The target is UPF0284 protein YN1551_0030 from Saccharolobus islandicus.

Target sequence: MIKEYYGAETFILNKDFAYILVIGTTDVSLIPGLTIAGATPELTHFTPAADAEYVLLGKCKSINTIPVSPTGIPTPALLTRASLSFINPLKIVVNAGSRILPKIPYIDLQGEPGKDIRKQALSMEKVNNIMENSIKLGEELSNEYELIMIGESIPAGTTTAMATLLALGYDAMDKVSSASPDNPKELKRKVVEEALRNLPTDSLQRLAKVSDPVLLGVAGTSLGFKGKILLAGGTQMTAAAAIINEFDKNKLKDITIGTTKWIVEDKFADMLSLAKQVGVKVLASMLDLSISAYEGIRAYEKGYVKEGVGAGGSAIMALVRGVSNNTLVRKIDELYSELVGSNNLHI

Starting nanobody, numbered sequentially rather than by an antibody scheme: QVQLVETGGGLVQPGGSLRLSCTASGFTFSDYAMNWVRQAPGKGLEWLSGISYSGGSTSYADSVKGRFTISRDNAKNTLYLQMNSLQPDDTAVYFCAREGYWRDTSYFDYWGQGTQVTVSS

The two are predicted to dock like this:
Amino acid sequence: MIKEYYGAETFILNKDFAYILVIGTTDVSLIPGLTIAGATPELTHFTPAADAEYVLLGKCKSINTIPVSPTGIPTPALLTRASLSFINPLKIVVNAGSRILPKIPYIDLQGEPGKDIRKQALSMEKVNNIMENSIKLGEELSNEYELIMIGESIPAGTTTAMATLLALGYDAMDKVSSASPDNPKELKRKVVEEALRNLPTDSLQRLAKVSDPVLLGVAGTSLGFKGKILLAGGTQMTAAAAIINEFDKNKLKDITIGTTKWIVEDKFADMLSLAKQVGVKVLASMLDLSISAYEGIRAYEKGYVKEGVGAGGSAIMALVRGVSNNTLVRKIDELYSELVGSNNLHI
Amino acid sequence: QVQLVETGGGLVQPGGSLRLSCTASGFTFSDYAMNWVRQAPGKGLEWLSGISYSGGSTSYADSVKGRFTISRDNAKNTLYLQMNSLQPDDTAVYFCAREGYWRDTSYFDYWGQGTQVTVSS
Repeated sequence: MIKEYYGAETFILNKDFAYILVIGTTDVSLIPGLTIAGATPELTHFTPAADAEYVLLGKCKSINTIPVSPTGIPTPALLTRASLSFINPLKIVVNAGSRILPKIPYIDLQGEPGKDIRKQALSMEKVNNIMENSIKLGEELSNEYELIMIGESIPAGTTTAMATLLALGYDAMDKVSSASPDNPKELKRKVVEEALRNLPTDSLQRLAKVSDPVLLGVAGTSLGFKGKILLAGGTQMTAAAAIINEFDKNKLKDITIGTTKWIVEDKFADMLSLAKQVGVKVLASMLDLSISAYEGIRAYEKGYVKEGVGAGGSAIMALVRGVSNNTLVRKIDELYSELVGSNNLHI
Repeated sequence: QVQLVETGGGLVQPGGSLRLSCTASGFTFSDYAMNWVRQAPGKGLEWLSGISYSGGSTSYADSVKGRFTISRDNAKNTLYLQMNSLQPDDTAVYFCAREGYWRDTSYFDYWGQGTQVTVSS
């Protein structure tokens, strides 16, 4: 079950593909109240490494705990791993600029962690490194694949996405999602309004000021790739699509955002308005987690987390290949049970 | 009903030490990351330190690193802040705060009433 928006089509997705997970950090996640681990904000730096490790290994190496919230809600990486287990695509981790490096093989874009966007997110040198190296990656992938799926992991990435969309001239204020059901819009607005003061006129310099390394890595990989692209994520992927459109206006015809129903149905955001403004097609997974045996999994149905690490896109890829909702949920529950049942789950 | 109650504040001379406690009730304390935040007279809120729900990970603001130590006792539902080498600019109301969600947003969903710490000759 997949919903289609703005002319999106599913028939192109039943091909061999590579899954590209772009990871990074931004110091915006250290601003109290903006990110999950605000009281221990430095712990947000571990999330991208832990997500990447979980998708690839089924366990984390970079954290002392399991990737499950105190109330039992798992990382979306668990949903991604479950969906991809039915497909087994090549999985490539791409470091765009993470403070904590994953303990698995990755491609390094020679970027840097994003700084506070209220000052300057990235140096122009590091922006150029990310763009050049990610474009080259996309070009190299074109030799082996007609289709790629690109996911992201970056704490506070919806705040930098809003700043990026506004800096590129889109009507994005208050339209980005949150992992919290209630969405802390007022704080996001204040941070972004400060970041947008005194913007340079050049588009790449604007991105250096207010974006993040992951948005650039996603955009550059897309710009270099010659085939069809599924941008697997939520409102952050509308910002990536906007960057792509800024540098190649013909590229969006080959790009579709693959997301979750919780993103497109979020009454506190407006992903579809952002996608329409940018001119990008959207597919939404209608995966129903209400039948899960676990309250932590069912919390997604109440608007917790919503998307990340390619959860929506990977579910779409499995659904297109005939994997049923019941089969997906059974696998999700299996992985969750293994995760919470291990000796390192009760700290 | 969630409750957080801070104790251990008071008057101390510069260079002195205090240990703050925060007793939690009305929720499963061991399920939540916990934090200390302070507010100096006429100033905004300043985050000081946080501790994971197990106590396995801690973090500190640069202003207190090396002087303050956060800890917790999950069997007693109690959060602690050991404050050493106190200086007059540490004078503030100190709050215990519960972290509401861990991955995508950082916010404090419940706060104690606070305890006054005054560092003065």

All structures and binding effects here are computed predictions, not measurements.

## Round 1: Gly100

Mutating binder Gly100 to Ser, in CDR3, leaves the design scoring as poorly as the start. Neither version settles into a reliable position on the target, so there are no contacts to compare. The starting design remains the running best.

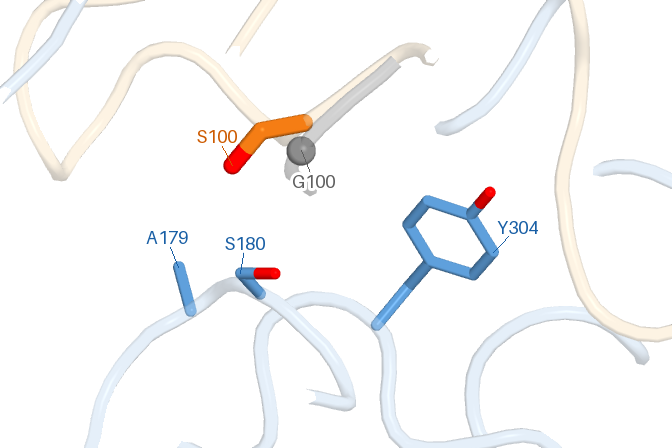
Gly100 (gray) to Ser (orange) near target Ala179, Ser180 and Tyr304 (blue), with the old binder overlaid on the new pose. These views use one predicted model apiece and draw its polar contacts as dashes; only those that persist from model to model count as bonds in the text.

## Round 2: Ser59 and Tyr101

Binder Ser59 to Leu in CDR2 and Tyr101 to Phe in CDR3 are together expected to make no difference. Both remove a hydroxyl, but the more hydrophobic binder still cannot be placed with confidence. Neither mutation is kept.

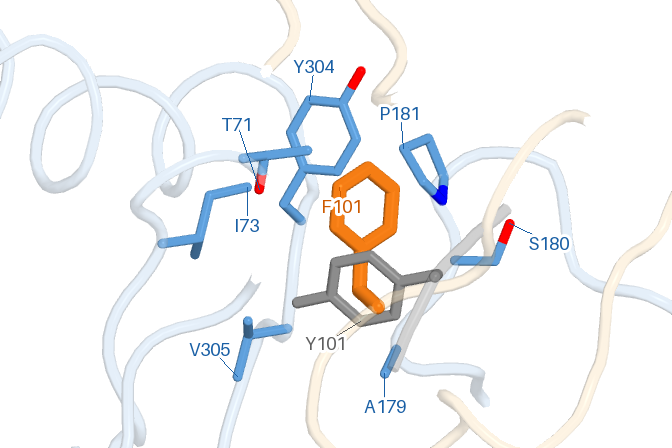
Tyr101 to Phe, with target Thr71, Ala179, Tyr304 and Val305.

## Round 3: Thr105

With binder Thr105 to Asp, in CDR3, predicted affinity is far higher. A credible pose appears, in which Asp105 hydrogen-bonds to target Thr159. A carboxylate reaches farther than threonine's hydroxyl and is a strong hydrogen-bond acceptor, which may help anchor the loop. This design becomes the running best.

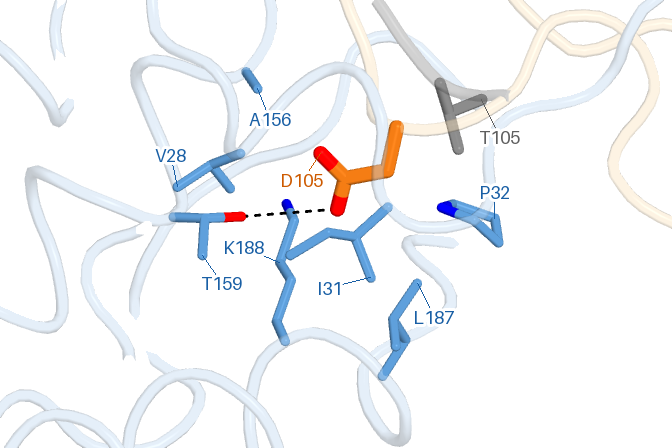
Thr105 to Asp, with target Ala156, Thr159 and Lys188.

## Round 4: Ser57 and Asp105

The binder carrying Ser57 to Arg in CDR2 and Asp105 to Thr scores far below the running best. Ser57 had only grazed target Glu295, while Asp105 bonded to target Thr159; now the whole pose is uncertain. Undoing round 3 could explain the drop, although a cost from Arg57 cannot be excluded. Both mutations are dropped.

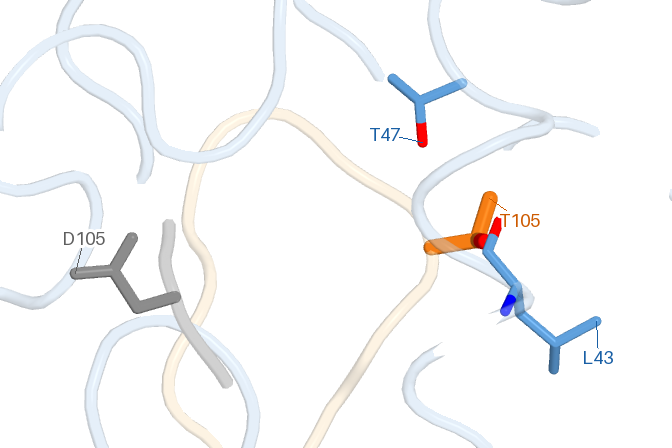
Asp105 to Thr near target Leu43 and Thr47, with the old binder overlaid on the new pose.

## Round 5: Ser30, Ser59 and Ser106

Binder Ser30 to Asp, Ser59 to Tyr and Ser106 to Gly, one in each CDR, are together expected to help greatly. Ser59 had hydrogen-bonded to the backbone of target Pro70. Tyr59 bonds to the backbone of target Thr71 and also rests against that residue. Position 30 skims target Lys302 before and after, and Gly106 gives up faint contacts with target Pro32 and Leu34.

Elsewhere, binder Asp105 trades target Thr159 for Ser178 and Ser180, binder Ser57 gains a bond to target Glu295, and binder Leu45 loses its backbone bond to target Ala37. Added aromatic packing and a more flexible CDR3 may both contribute, but their effects cannot be separated. All three mutations enter the running best.

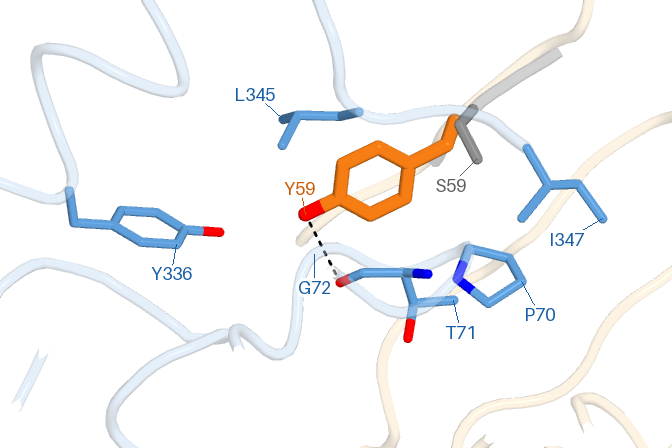
Ser59 to Tyr, with target Pro70, Thr71 and Gly72.

## Round 6: Ser52 and Asp105

Predicted affinity is about unchanged by binder Ser52 to Thr in CDR2 plus Asp105 to Thr. Thr52 keeps a hydroxyl, along with serine's hydrogen bond and packing at target Glu295. Thr105 loses the bonds to target Ser178 and Ser180, and binder Ser57 and Tyr59 also lose hydrogen bonds. New contacts may compensate, including one from the backbone of binder Tyr101 to target Ser180. The running best stands, though the pose no longer appears to depend on Asp105.

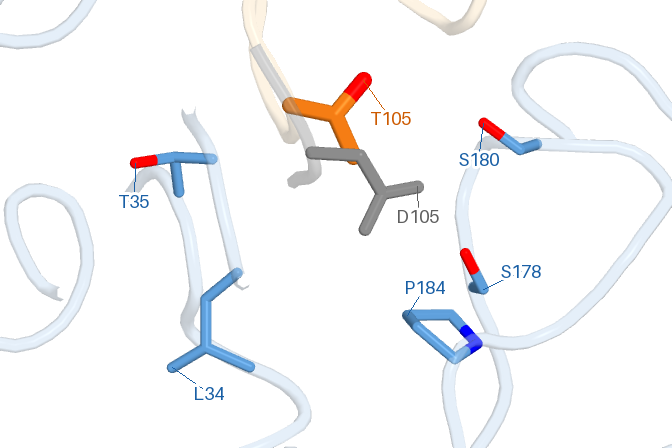
Asp105 to Thr, with target Leu34, Ser178 and Ser180.

## Round 7: Phe27

Binder Phe27 to Tyr, in CDR1, scores about level with the running best. Phe27 has no lasting target contact, and tyrosine only just reaches target Asp182, suggesting a peripheral position. Hydrogen bonds shift elsewhere without a clear net benefit, and the mutation is not adopted in this round.

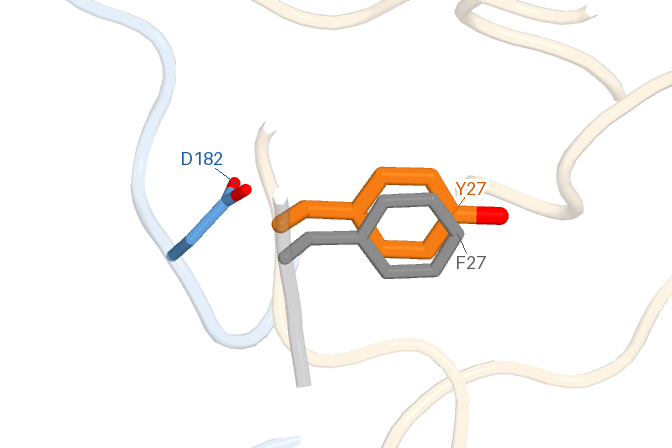
Phe27 to Tyr, beside target Asp182.

## Round 8: Phe27, Ser52 and Asp105

Combining binder Phe27 to Tyr, Ser52 to Thr and Asp105 to Thr is expected to hurt. Tyr27 and Thr52 behave as before. Thr105 exchanges the bonds to target Ser178 and Ser180 for a backbone bond with target Ile36, and binder Ser57 and Tyr59 again lose hydrogen bonds. Round 6 tolerates the same losses, so the contacts do not readily explain the decline. The combination is discarded.

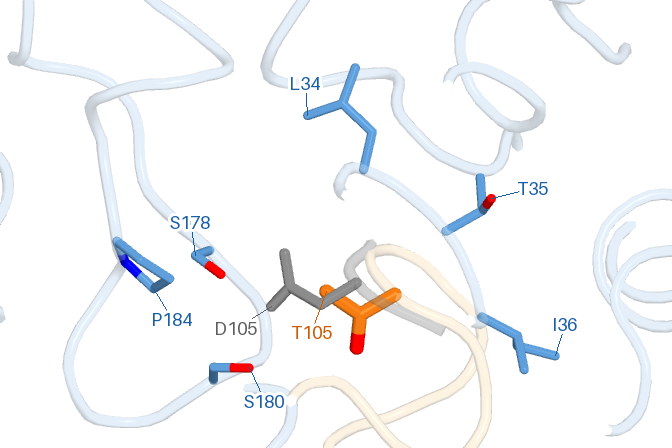
Asp105 to Thr, with target Ile36, Ser178 and Ser180.

## Round 9: Tyr101 and Gly106

Binder Tyr101 to Trp and Gly106 to Met give lower predicted affinity. Tyr101 lies against target Ala179 and Val305; tryptophan keeps Val305, adding a backbone bond there, but leaves Ala179 for Pro74 and Thr75. Met106 meets target Gly33, Thr35 and Ile36, where glycine had no stable contact.

Meanwhile, binder Tyr32 loses its hydrogen bonds to target Asp182. The added CDR3 bulk may gain local packing at the expense of the fit elsewhere. Neither mutation is kept.

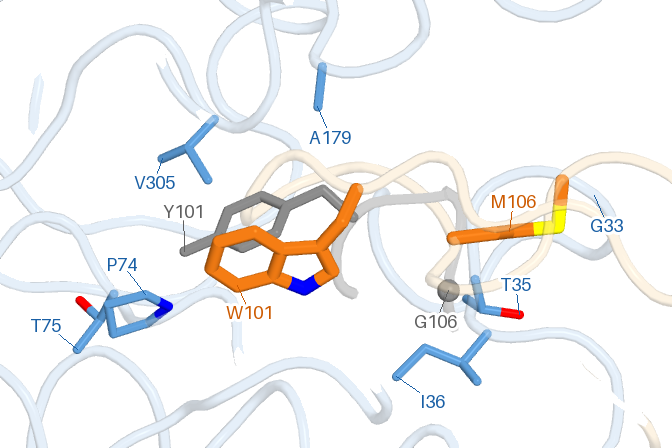
Tyr101 to Trp and Gly106 to Met, with target Thr35, Ile36, Pro74, Ala179 and Val305.

## Round 10: Phe27, Ser52 and Tyr107

With Phe27 to Tyr, Ser52 to Thr and Tyr107 to Leu, the binder scores above the running best. In CDR3, Tyr107 had contacted target Thr40, Pro70 and Ile347; the smaller leucine sits against nonpolar Ala39 and Pro70. Tyr27 again grazes target Asp182, and Thr52 holds target Glu295.

Binder framework residues Leu45 and Trp47 gain backbone bonds with target Ala37, while binder Ser57 and Tyr59 lose hydrogen bonds. Leucine may let the framework approach more closely, but it is not tested alone. All three mutations are carried forward.

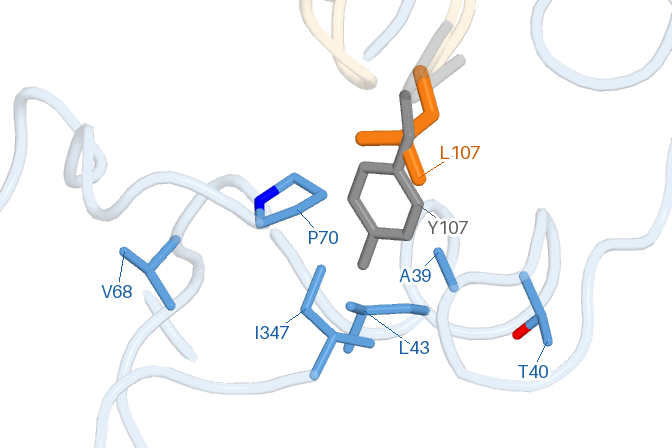
Tyr107 to Leu, with target Ala39, Thr40, Pro70 and Ile347.

## Round 11: Asn35 and Ser54

For binder Asn35 to Ser in CDR1 and Ser54 to Asn in CDR2, predicted affinity is probably lower. Shortening residue 35 removes light contacts with target Pro70 and Thr71. Ser54 bonds to target Glu295 through both side chain and backbone, whereas Asn54 keeps only the side-chain bond. Either loss could matter, and the running best is retained.

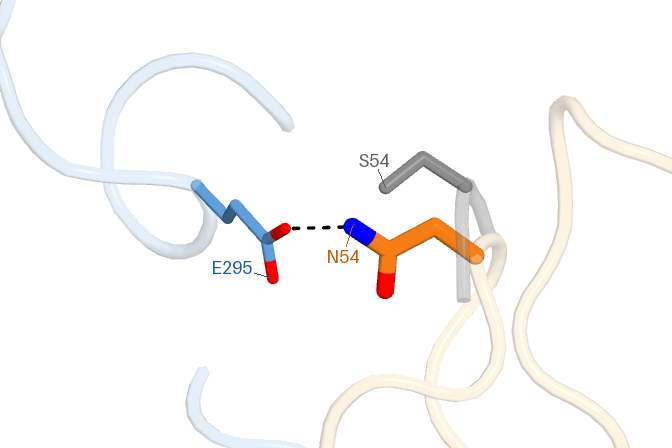
Ser54 to Asn, beside target Glu295.

## Round 12: Asn35 and Asp104

Binder Asn35 to His and Asp104 to Met are expected to hurt severely. His35 presses more fully against target Pro70. In CDR3, Asp104 had nestled against target Ser178 and Ala179, bonding to the latter's backbone. Methionine cannot mimic that carboxylate and instead contacts target Thr158 and Ser177, with a backbone bond to Ala156.

The pose shifts, breaking the framework bonds to target Ala37 and the bond from binder Thr52 to target Glu295. A lost anchor at 104 or crowding at 35 could be responsible. Both mutations are dropped.

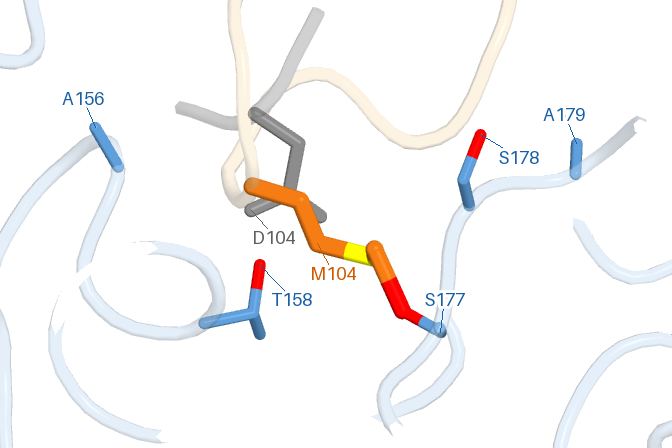
Asp104 to Met, with target Ala156, Thr158, Ser177, Ser178 and Ala179.

## Round 13: Ala61 and Asp105

Binder Ala61 to Val, in the framework, and Asp105 to Thr leave predicted affinity about the same. Residue 61 does not engage the target in either form. Thr105 replaces a bond to target Ser178 with one to Ser180 and leans on Pro184, while binder Asp104 picks up Ser178. These gains may offset the loss of the framework bonds to target Ala37. The running best stays.

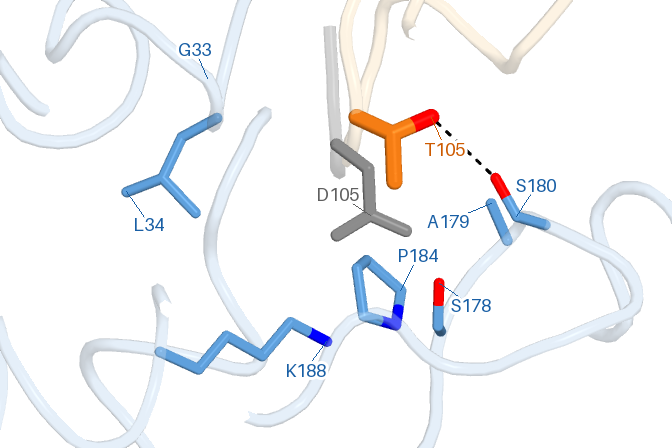
Asp105 to Thr, with target Ser178, Ser180 and Pro184.

## Round 14: Ala61, Gly100 and Asp105

The binder with Ala61 to Val, Gly100 to Thr and Asp105 to Thr scores below the running best. Gly100 had brushed target Tyr304, whereas Thr100 sits against target Ser180. Val61 now reaches target Ile347, and Thr105 makes only faint contacts. Binder Trp47 loses its bond to target Ala37, and binder Trp102 leaves target Pro67.

Only Thr100 distinguishes this design from round 13, suggesting that its branched side chain disturbs the loop in this background. None of the three is kept.

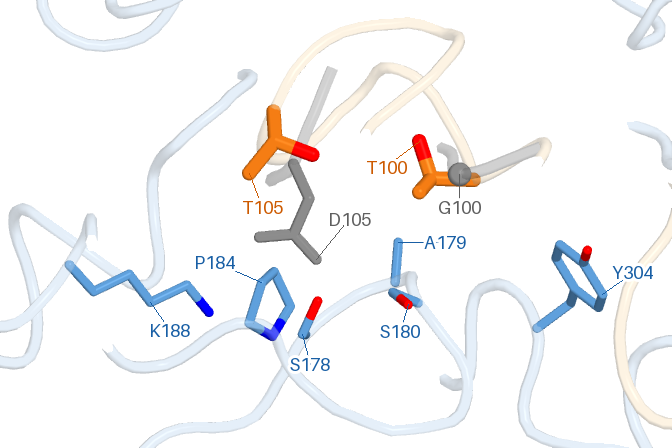
Asp105 to Thr and Gly100 to Thr, with target Ser178, Ser180, Pro184 and Tyr304.

## The resulting design

The round 10 design is the overall best, with predicted affinity far higher than the start and a moderately confident interface. It carries Phe27 to Tyr, Ser30 to Asp, Ser52 to Thr, Ser59 to Tyr, Thr105 to Asp, Ser106 to Gly and Tyr107 to Leu.

Final sequence: QVQLVETGGGLVQPGGSLRLSCTASGYTFDDYAMNWVRQAPGKGLEWLSGITYSGGSTYYADSVKGRFTISRDNAKNTLYLQMNSLQPDDTAVYFCAREGYWRDDGLFDYWGQGTQVTVSS

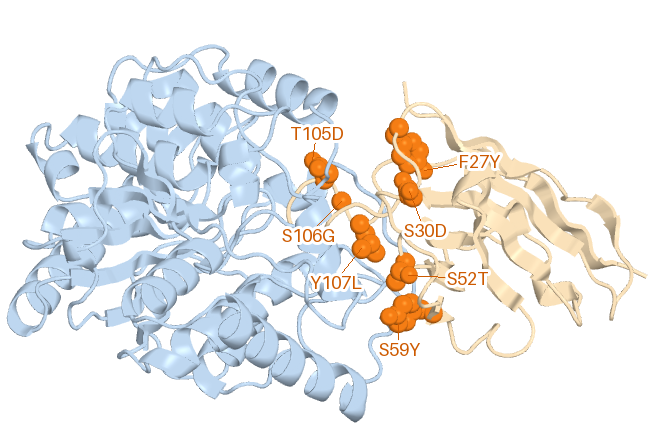
The whole complex, with the target pale blue, the binder pale orange and side chains that differ from the start as orange spheres.

## What this target wants

The predictions favor a CDR3 with short hydrogen-bond acceptors facing target Ser178 to Ser180, supplied here by Asp104 and Asp105. Asp105 is the only gain traced to a single mutation, although some later backgrounds tolerate threonine. In CDR2, they favor small hydroxyl side chains at 52 and 54 for target Glu295. Modelled salt bridges, not probed by mutation, join binder Asp31 to target Lys302 and binder Arg98 to target Asp182.

The favored packing is aromatic or aliphatic. Binder Trp47, Tyr59, Trp102, Leu107 and Phe108 cover the target loop from Pro67 to Thr71, and binder Tyr101 meets target Ala179 and Val305. The framework adds packing at target Ile36 and backbone bonds to Ala37.

The predictions argue against threonine at binder position 100. Judging from paired mutations only, they also disfavor extra bulk at 101 and 106, His35 with Met104, and probably Ser35 with Asn54. In these models, larger side chains often gain contacts of their own while the binder loses hydrogen bonds elsewhere.